Student: The target is the sulfur carrier protein TusA from Gammaproteobacteria: MLIEADAELDARGLFCPEPVMMLHTKVRELAAGEVLKVSATDPSTQRDIPKFCTFLEHQLLDSSEEDGTYTYFIRKKL

The starting nanobody is: EVQLLESGGGEVQPGGSLRLSCAASGFTLGEYLMSWYRQAPGKQREWVSIIDKDSFILYAESVKGRFTISRDNAKNTLYLQMSSLRAEDTAVYYCARNDVYRDSRGRVRWRAYWGQGTLVTVKP

Backbone model:
Amino acid sequence: MLIEADAELDARGLFCPEPVMMLHTKVRELAAGEVLKVSATDPSTQRDIPKFCTFLEHQLLDSSEEDGTYTYFIRKKL
Amino acid sequence: EVQLLESGGGEVQPGGSLRLSCAASGFTLGEYLMSWYRQAPGKQREWVSIIDKDSFILYAESVKGRFTISRDNAKNTLYLQMSSLRAEDTAVYYCARNDVYRDSRGRVRWRAYWGQGTLVTVKP
């Protein structure tokens, strides 16, 4: 199923902690309930992005991997 | 002007503990992404830990459970409490302020302001 995103963050080619820290900054720019698509290539994001979502109470809508690219859809908390 | 001054390094036996401090001036430390990095002899500088303004914390896998990042906003100071130290923890430890900004083409970018470092030596 396709999830529509209101914004995108390209963190491909970056390594821990940069993708998650850029995610922090980008999410602050969103309105409550908006959806962010994040692209990353660092495998550590598979653990760190769910932690981010749990800690800040955002919703991880989807997490997928294709050819070394990880894609996450995150809804900013209400 | 942004300035970061690390202290608290020294020699310690394996299994020992040290607390590193990083005094910040020229900015309010609690409003920024702050981190610790380290550089062992002959190695590239590596990330150790980060804390953001909401106190979300990450650690490098090699230090999880042994190191604790914290800050005291009243003193404008970042800390790294190190315990269960091992020989491989020997390095110069650097405090950093990590800025995320947009460049002139609208792309999200990352940069760091560095301290001068403090040496930690864990004796064999």
């Amino acid at each position: 199923m396709l999830i529509e995103a209101d914004a995108e963050l390209d963190a491909r080619g970056l390594f821990c902690p940069e993708p998650v820290m850029m995610l922090h900054t980008k999410v602050r720019e969103l309105a409550a309930g908006e959806v962010l698509k994040v692209s990353a290539t660092d495998p550590s994001t598979q653990r760190d992005i769910p932690k981010f979502c749990t800690f800040l109470e955002h919703q991880l809508l989807d997490s997928s991997e294709e050819d070394g690219t990880y894609t996450y859809f995150i809804r900013k908390k209400l | 002007e942004v300035q970061l001054l690390e202290s608290g390094g020294g020699e310690v036996q394996p299994g020992g503990s040290l607390r590193l401090s990083c005094a910040a001036s020229g900015f309010t430390l609690g409003e920024y992404l702050m981190s610790w990095y380290r550089q062992a002899p002959g190695k590239q500088r590596e990330w150790v830990s980060i804390i953001d303004k909401d106190s979300f914390i990450l650690y490098a896998e090699s230090v999880k459970g042994r190191f604790t990042i914290s800050r005291d906003n009243a003193k404008n100071t970042l800390y790294l409490q190190m315990s269960s130290l091992r020989a491989e923890d020997t390095a110069v430890y650097y405090c950093a302020r990590n800025d995320v900004y947009r460049d002139s083409r609208g792309r999200v970018r990352w940069r760091a302001y560095w301290g001068q470092g403090t040496l930690v030596t864990v004796k064999p």

Tutor: All the structures and outcomes we discuss are computed, not measured.

Student: Numbering each chain sequentially, what does S55G in the binder's CDR2 do?

Tutor: The modelled interface is about as good as before. Serine and glycine both only graze the target's F55, so the side chain seems to add little. Elsewhere, binder W110 loses its hydrogen bond to target E18. The starting design remains the parent.

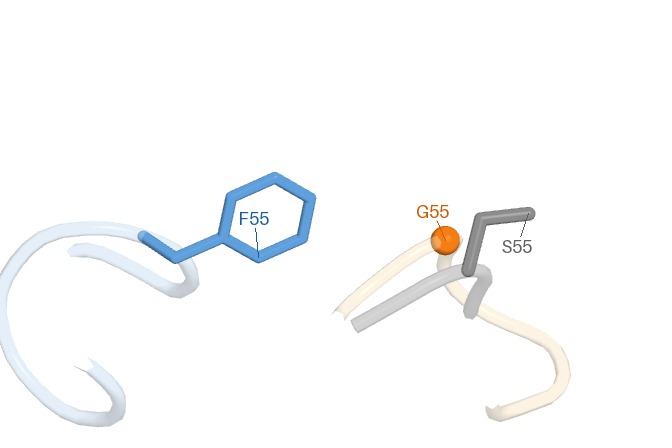
S55G beside target F55, with the old side chain in gray, the new in orange and the target's residues in blue. Throughout, dashed lines are the polar contacts of just the one model drawn; only those that persist from model to model count as bonds in the text.

Student: What about W110Y in CDR3?

Tutor: It makes no real difference and is not kept. Tyrosine, like tryptophan, packs against target E18 and hydrogen bonds to it. Both this position and binder I50 lose contact with target M21, at no evident cost.

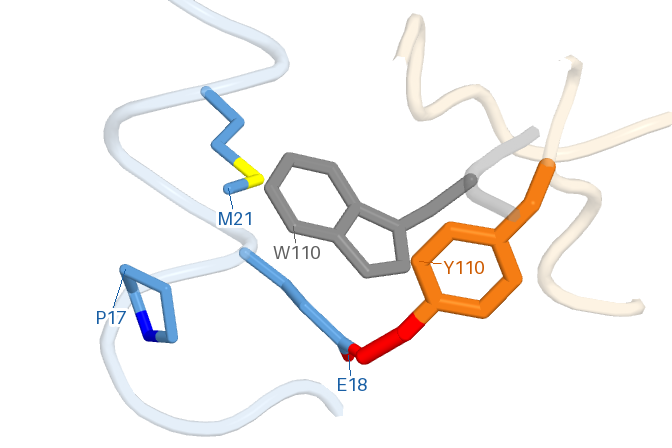
W110Y with target P17, E18 and M21.

Student: How does D52F in CDR2 fare?

Tutor: The modelled interface improves greatly, and this mutant becomes the parent. Aspartate touches only target H24, with a hydrogen bond, whereas phenylalanine lies against V20, M21 and H24. The ring probably covers a largely nonpolar patch that suits a carboxylate poorly. Binder D54 takes over hydrogen bonding to H24, and binder K53 no longer sits near the like charge of target R28.

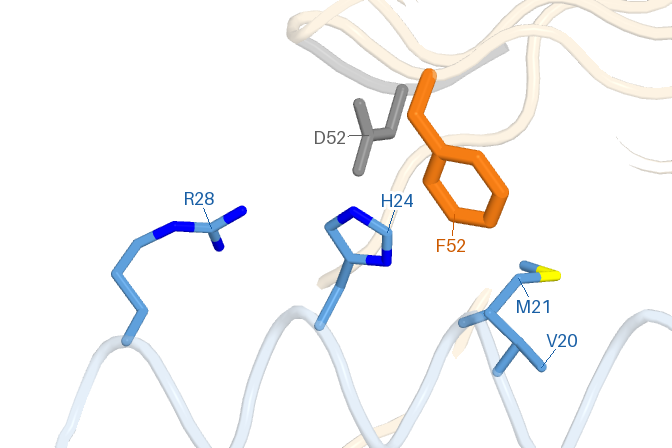
D52F with target V20, M21, H24 and R28.

Student: And the same side chain nearby, S55F?

Tutor: The modelled interface deteriorates, so serine stays. The ring only brushes target F55, as serine does, while binder F56 loses its packing against target H24. Bulk here may disturb the neighbouring residue without adding useful contact.

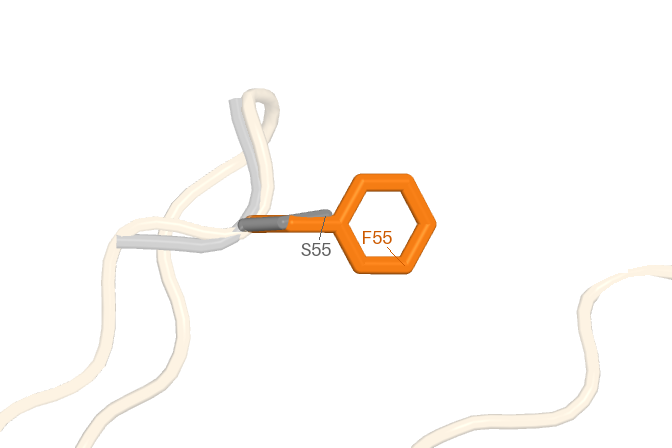
S55F, with no target residue near enough to be drawn.

Student: What happens with S55Y+F56Y+L58N?

Tutor: The modelled interface deteriorates sharply, and the mutant is dropped. In the parent, binder F56 nestles among target V20, H24, K51, F52 and F55, and binder L58 meets target V20 and D48. The mutant cannot be placed reliably on the target, so its contacts are unknown. Added polarity may spoil that packing, but no single mutation can be blamed.

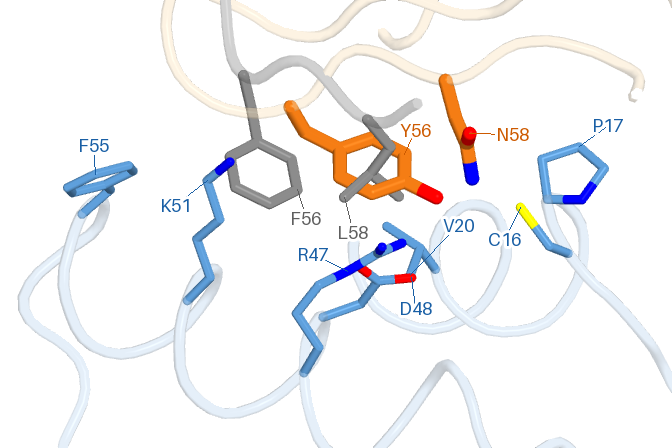
F56Y and L58N with target C16, P17, V20, R47, D48, K51 and F55.

Student: What does F52Q do to the binder?

Tutor: It causes a large deterioration of the modelled interface, so phenylalanine stays. Glutamine still reaches target H24 but gives up V20 and M21, and a new contact between binder N98 and M21 does not compensate. With aspartate and glutamine both far behind, this position appears to need a large hydrophobic group.

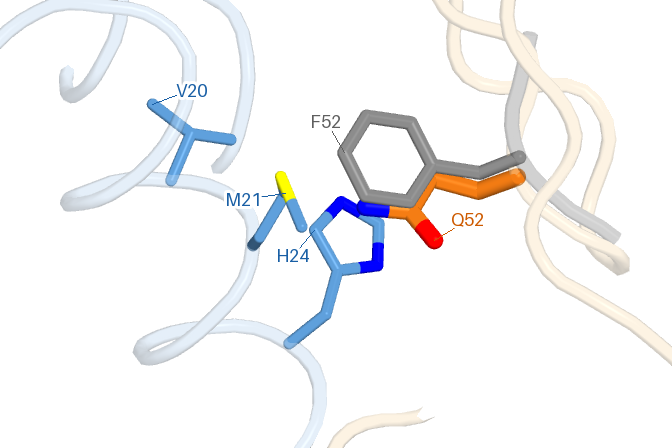
F52Q with target V20, M21 and H24.

Student: How about I50V, also in CDR2?

Tutor: The modelled interface deteriorates, and the parent is unchanged. Isoleucine rests against target P17 and M21, while valine, one carbon smaller, hardly reaches P17. The shorter side chain probably leaves this hydrophobic contact underfilled.

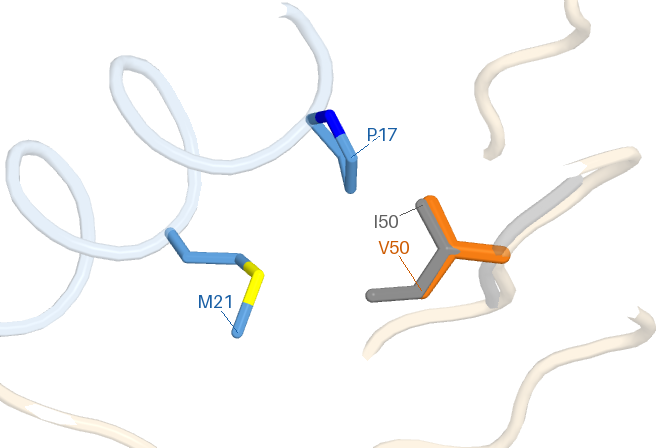
I50V with target P17 and M21.

Student: What comes of V108L in CDR3?

Tutor: The modelled interface improves, making this the new parent. Valine touches target L9 and M22 in the starting design but has no stable contact once D52F is present. Leucine reaches M22, presumably through its extra length, and binder W110 now packs there too. Meanwhile, binder D54 replaces F56 in packing against target H24.

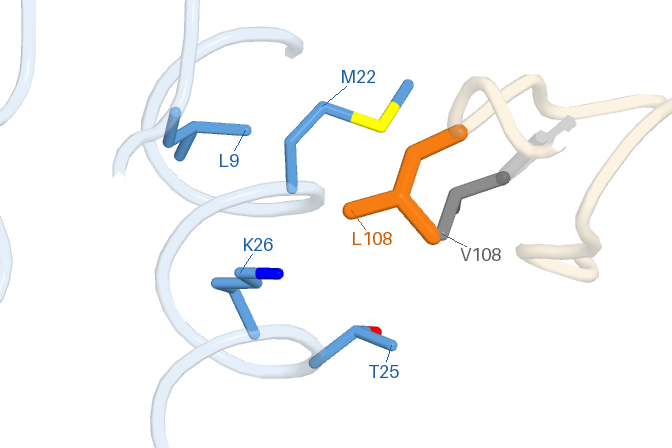
V108L with target L9, M22, T25 and K26.

Student: And L33Y+L58I+R107K, spanning all three CDRs?

Tutor: The modelled interface holds level, and none is carried forward. Tyrosine keeps leucine's contact with target M21, adds packing on H24, and hydrogen bonds to H24 and T25. Isoleucine preserves the contacts with target V20 and D48, and lysine loses arginine's faint touch on target D10. Losses elsewhere may offset the gains, including binder F56's contact with target V20 and binder I57's backbone hydrogen bond to target K51.

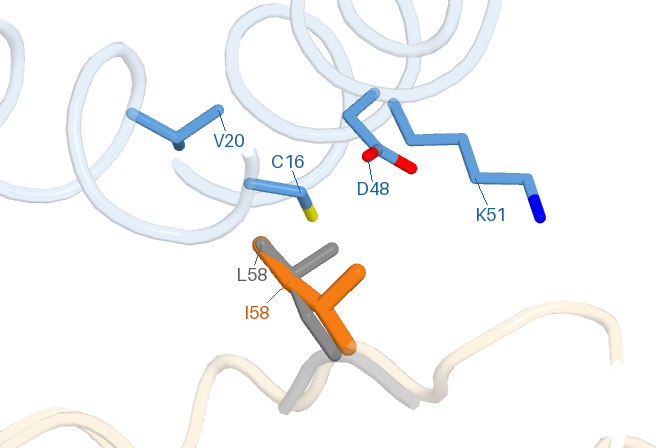
L58I with target C16, V20, D48 and K51.

Student: What is the result of I50Q?

Tutor: Here the modelled interface deteriorates, so isoleucine is retained. Glutamine touches the same target residues, P17 and M21, so the contacts alone do not explain it. A polar amide may be costly to bury against those nonpolar side chains.

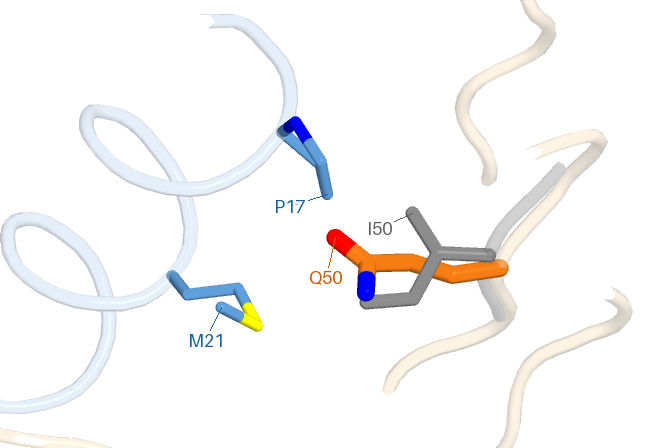
I50Q with target P17 and M21.

Student: How does R102Y in CDR3 compare?

Tutor: It comes out about even, and the parent stands. Arginine forms a salt bridge with target E29 but lies near the positive K26. Tyrosine packs against E29 and hydrogen bonds to it. Losing an attraction and a repulsion together may roughly cancel.

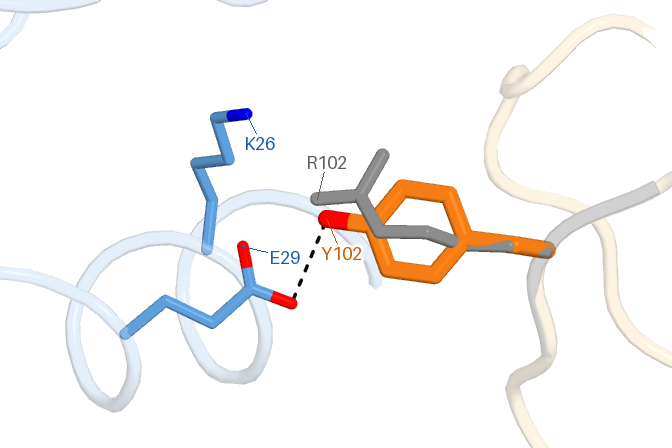
R102Y with target K26 and E29.

Student: What about W110I?

Tutor: The modelled interface neither improves nor deteriorates, and tryptophan stays. Isoleucine cannot hydrogen bond to target E18 through its side chain, yet still packs against E18, M21 and M22. That bond looks dispensable. Binder F56 also loses target V20, and binder I57 its bond to target K51, without evident penalty.

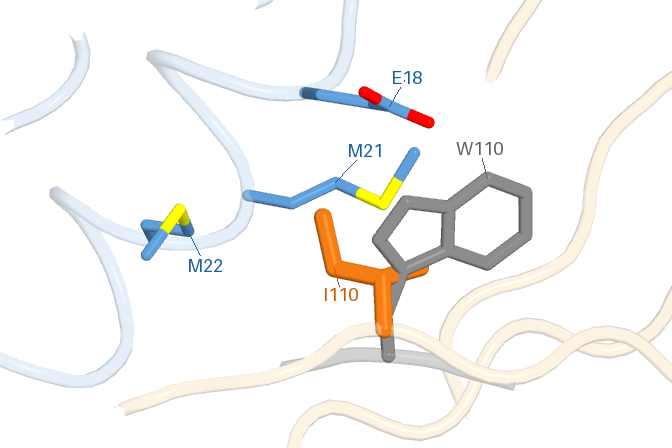
W110I with target E18, M21 and M22.

Student: And in the combination N98L+R107K+W110I?

Tutor: There is no appreciable change, so the set is not adopted. Leucine settles against target M21, which asparagine only skims. Lysine loses the marginal contact with target D10, and isoleucine again keeps tryptophan's packing without its hydrogen bond. The added M21 contact brings no net benefit in this company.

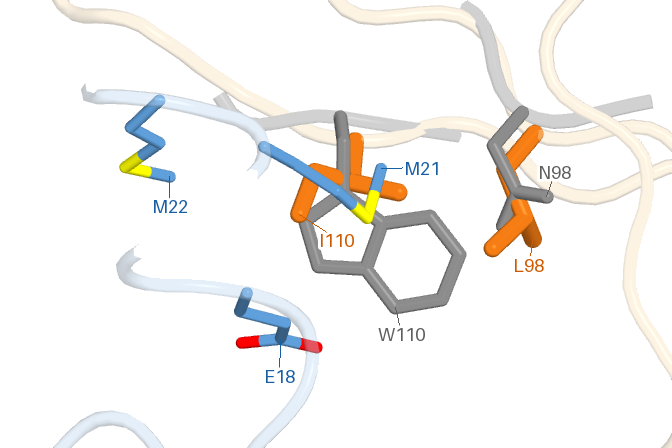
W110I and N98L with target E18, M21 and M22.

Student: What does K53D+S55G+N98L do?

Tutor: The modelled interface improves, and all three enter the parent. Binder K53 has no lasting contact, but D53 forms a salt bridge with target R28, as its neighbour D54 now does too. Glycine still grazes target F55, leucine packs against target M21, and binder F56 regains target H24. Charge pairing is a plausible explanation, since S55G and N98L each appear in earlier neutral mutants, but no mutant isolates K53D.

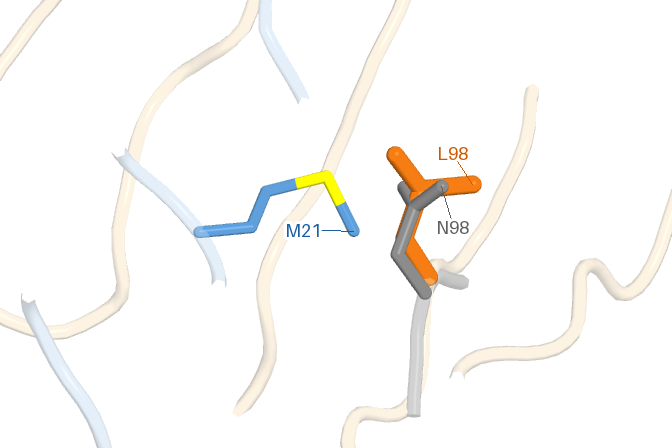
N98L with target M21.

Student: How does W110L fare on this parent?

Tutor: The modelled interface is much the same, and the mutation is left out. Leucine keeps only the packing against target E18, losing the hydrogen bond and the contacts with M21 and M22. Binder F56 also slips off target H24. This suggests the design depends little on tryptophan's reach.

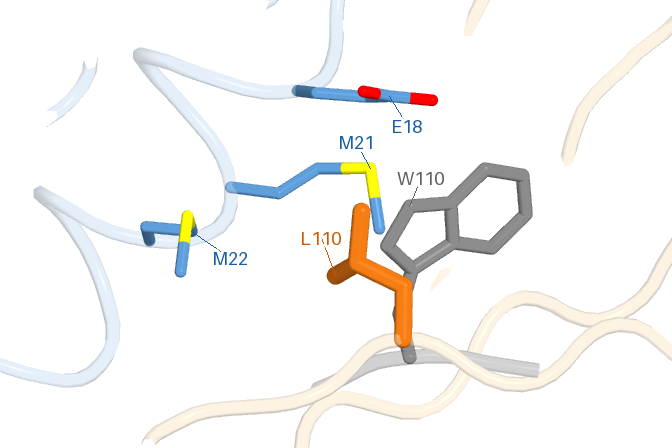
W110L with target E18, M21 and M22.

Student: What about L98Y+R102Y+R109K, all in CDR3?

Tutor: With these the modelled interface deteriorates, and the parent is kept. Y98 touches target M21 as leucine does, Y102 trades the salt bridge with target E29 for a hydrogen bond and packing, and K109 loses a glancing contact with target M22. Binder V100 also loses M21, and W110 its bond to target E18. As R102Y alone is neutral on an earlier parent, crowding by Y98 is possible, though the effects cannot be separated.

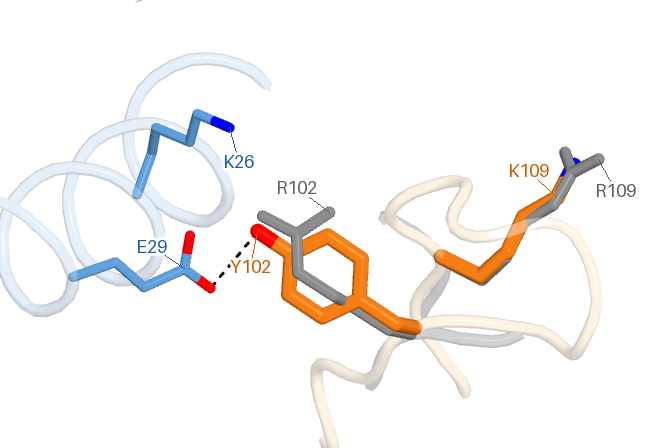
R102Y and R109K with target K26 and E29.

Student: What happens with W110F?

Tutor: The mutant is on a par with the parent and does not replace it. Phenylalanine keeps the packing against target E18, M21 and M22 and adds L14, but lacks the hydrogen bond. The position seems to accept aromatic and aliphatic side chains alike.

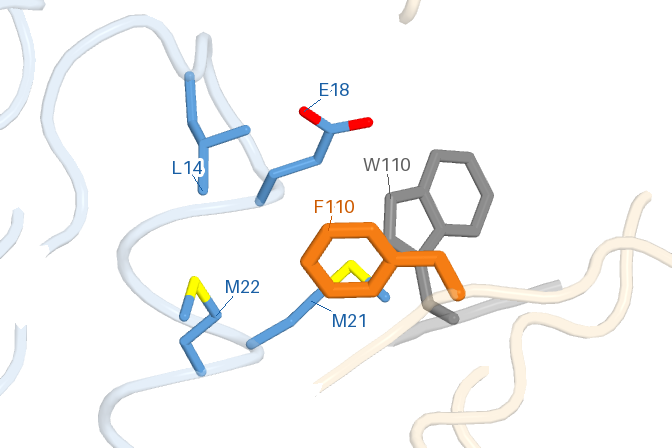
W110F with target L14, E18, M21 and M22.

Student: And G55A?

Tutor: The modelled interface holds steady, and glycine remains. Either residue only brushes target F55, while packing against target H24 passes from binder F56 to D54. F56 loses that same contact with S55F, so that loss alone probably does not explain the deterioration there.

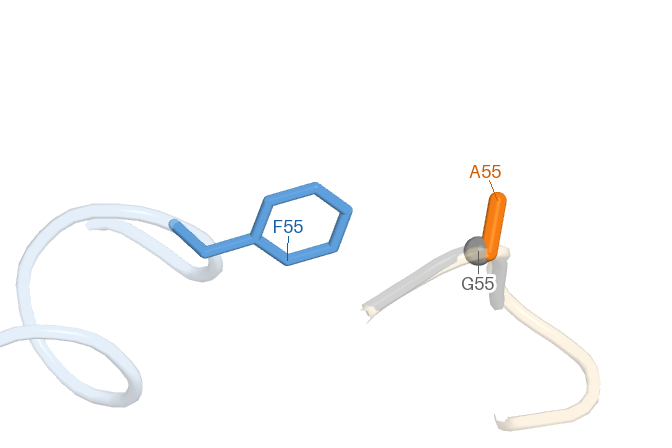
G55A with target F55.

Student: What does L33S in CDR1 do?

Tutor: It leaves the modelled interface about level and is not kept. Serine gives up leucine's contact with target M21, and binder I50 loses M21 too. Other binder residues around that methionine, such as F52 and L98, may cover it well enough.

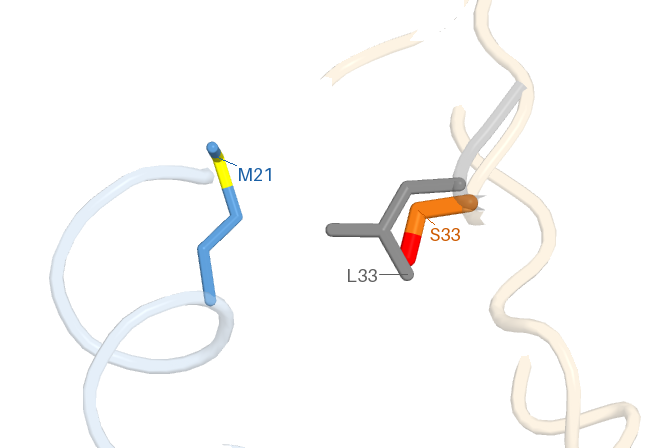
L33S with target M21.

Student: Which design is best overall?

Tutor: The one carrying D52F+K53D+S55G+N98L+V108L. Its modelled interface improves greatly on the start and is predicted with confidence: EVQLLESGGGEVQPGGSLRLSCAASGFTLGEYLMSWYRQAPGKQREWVSIIFDDGFILYAESVKGRFTISRDNAKNTLYLQMSSLRAEDTAVYYCARLDVYRDSRGRLRWRAYWGQGTLVTVKP

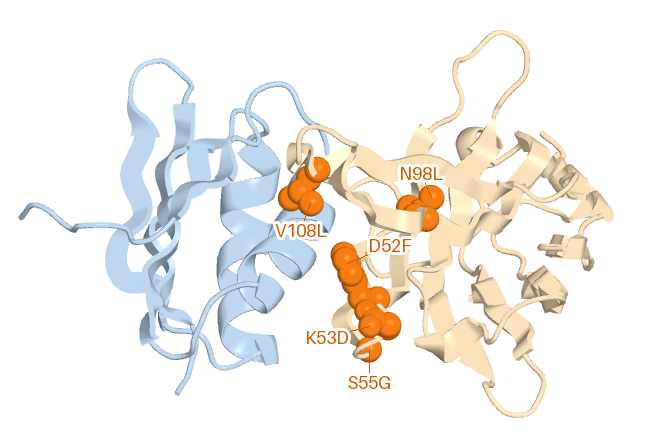
The final complex, with the target in pale blue, the binder in pale orange and side chains that differ from the start as orange spheres.

Student: So what does this target want from a binder?

Tutor: The predictions favor hydrophobic cover over the target's P17 and its helical residues V20, M21 and H24, supplied mainly by CDR2. The clearest preferences are phenylalanine at binder position 52 and isoleucine at 50. Binder F56 and L58 extend the packing toward target D48, K51, F52 and F55, though they are only changed in combinations. Framework W47 covers target C16 and P17 but is never varied. In CDR3, leucine at 108, against target M22, is favored over valine.

Around that core, the best model pairs binder D53 and D54 with target R28, binder E61 with target R47, and binder R102 with target E29, though tyrosine serves as well at 102. Binder position 110 accepts various large hydrophobic side chains, and 33 is tolerant too. The predictions argue against polar residues at binder positions 50 and 52, a shorter side chain at 50, and a bulky ring at 55, where glycine, alanine and serine all fit.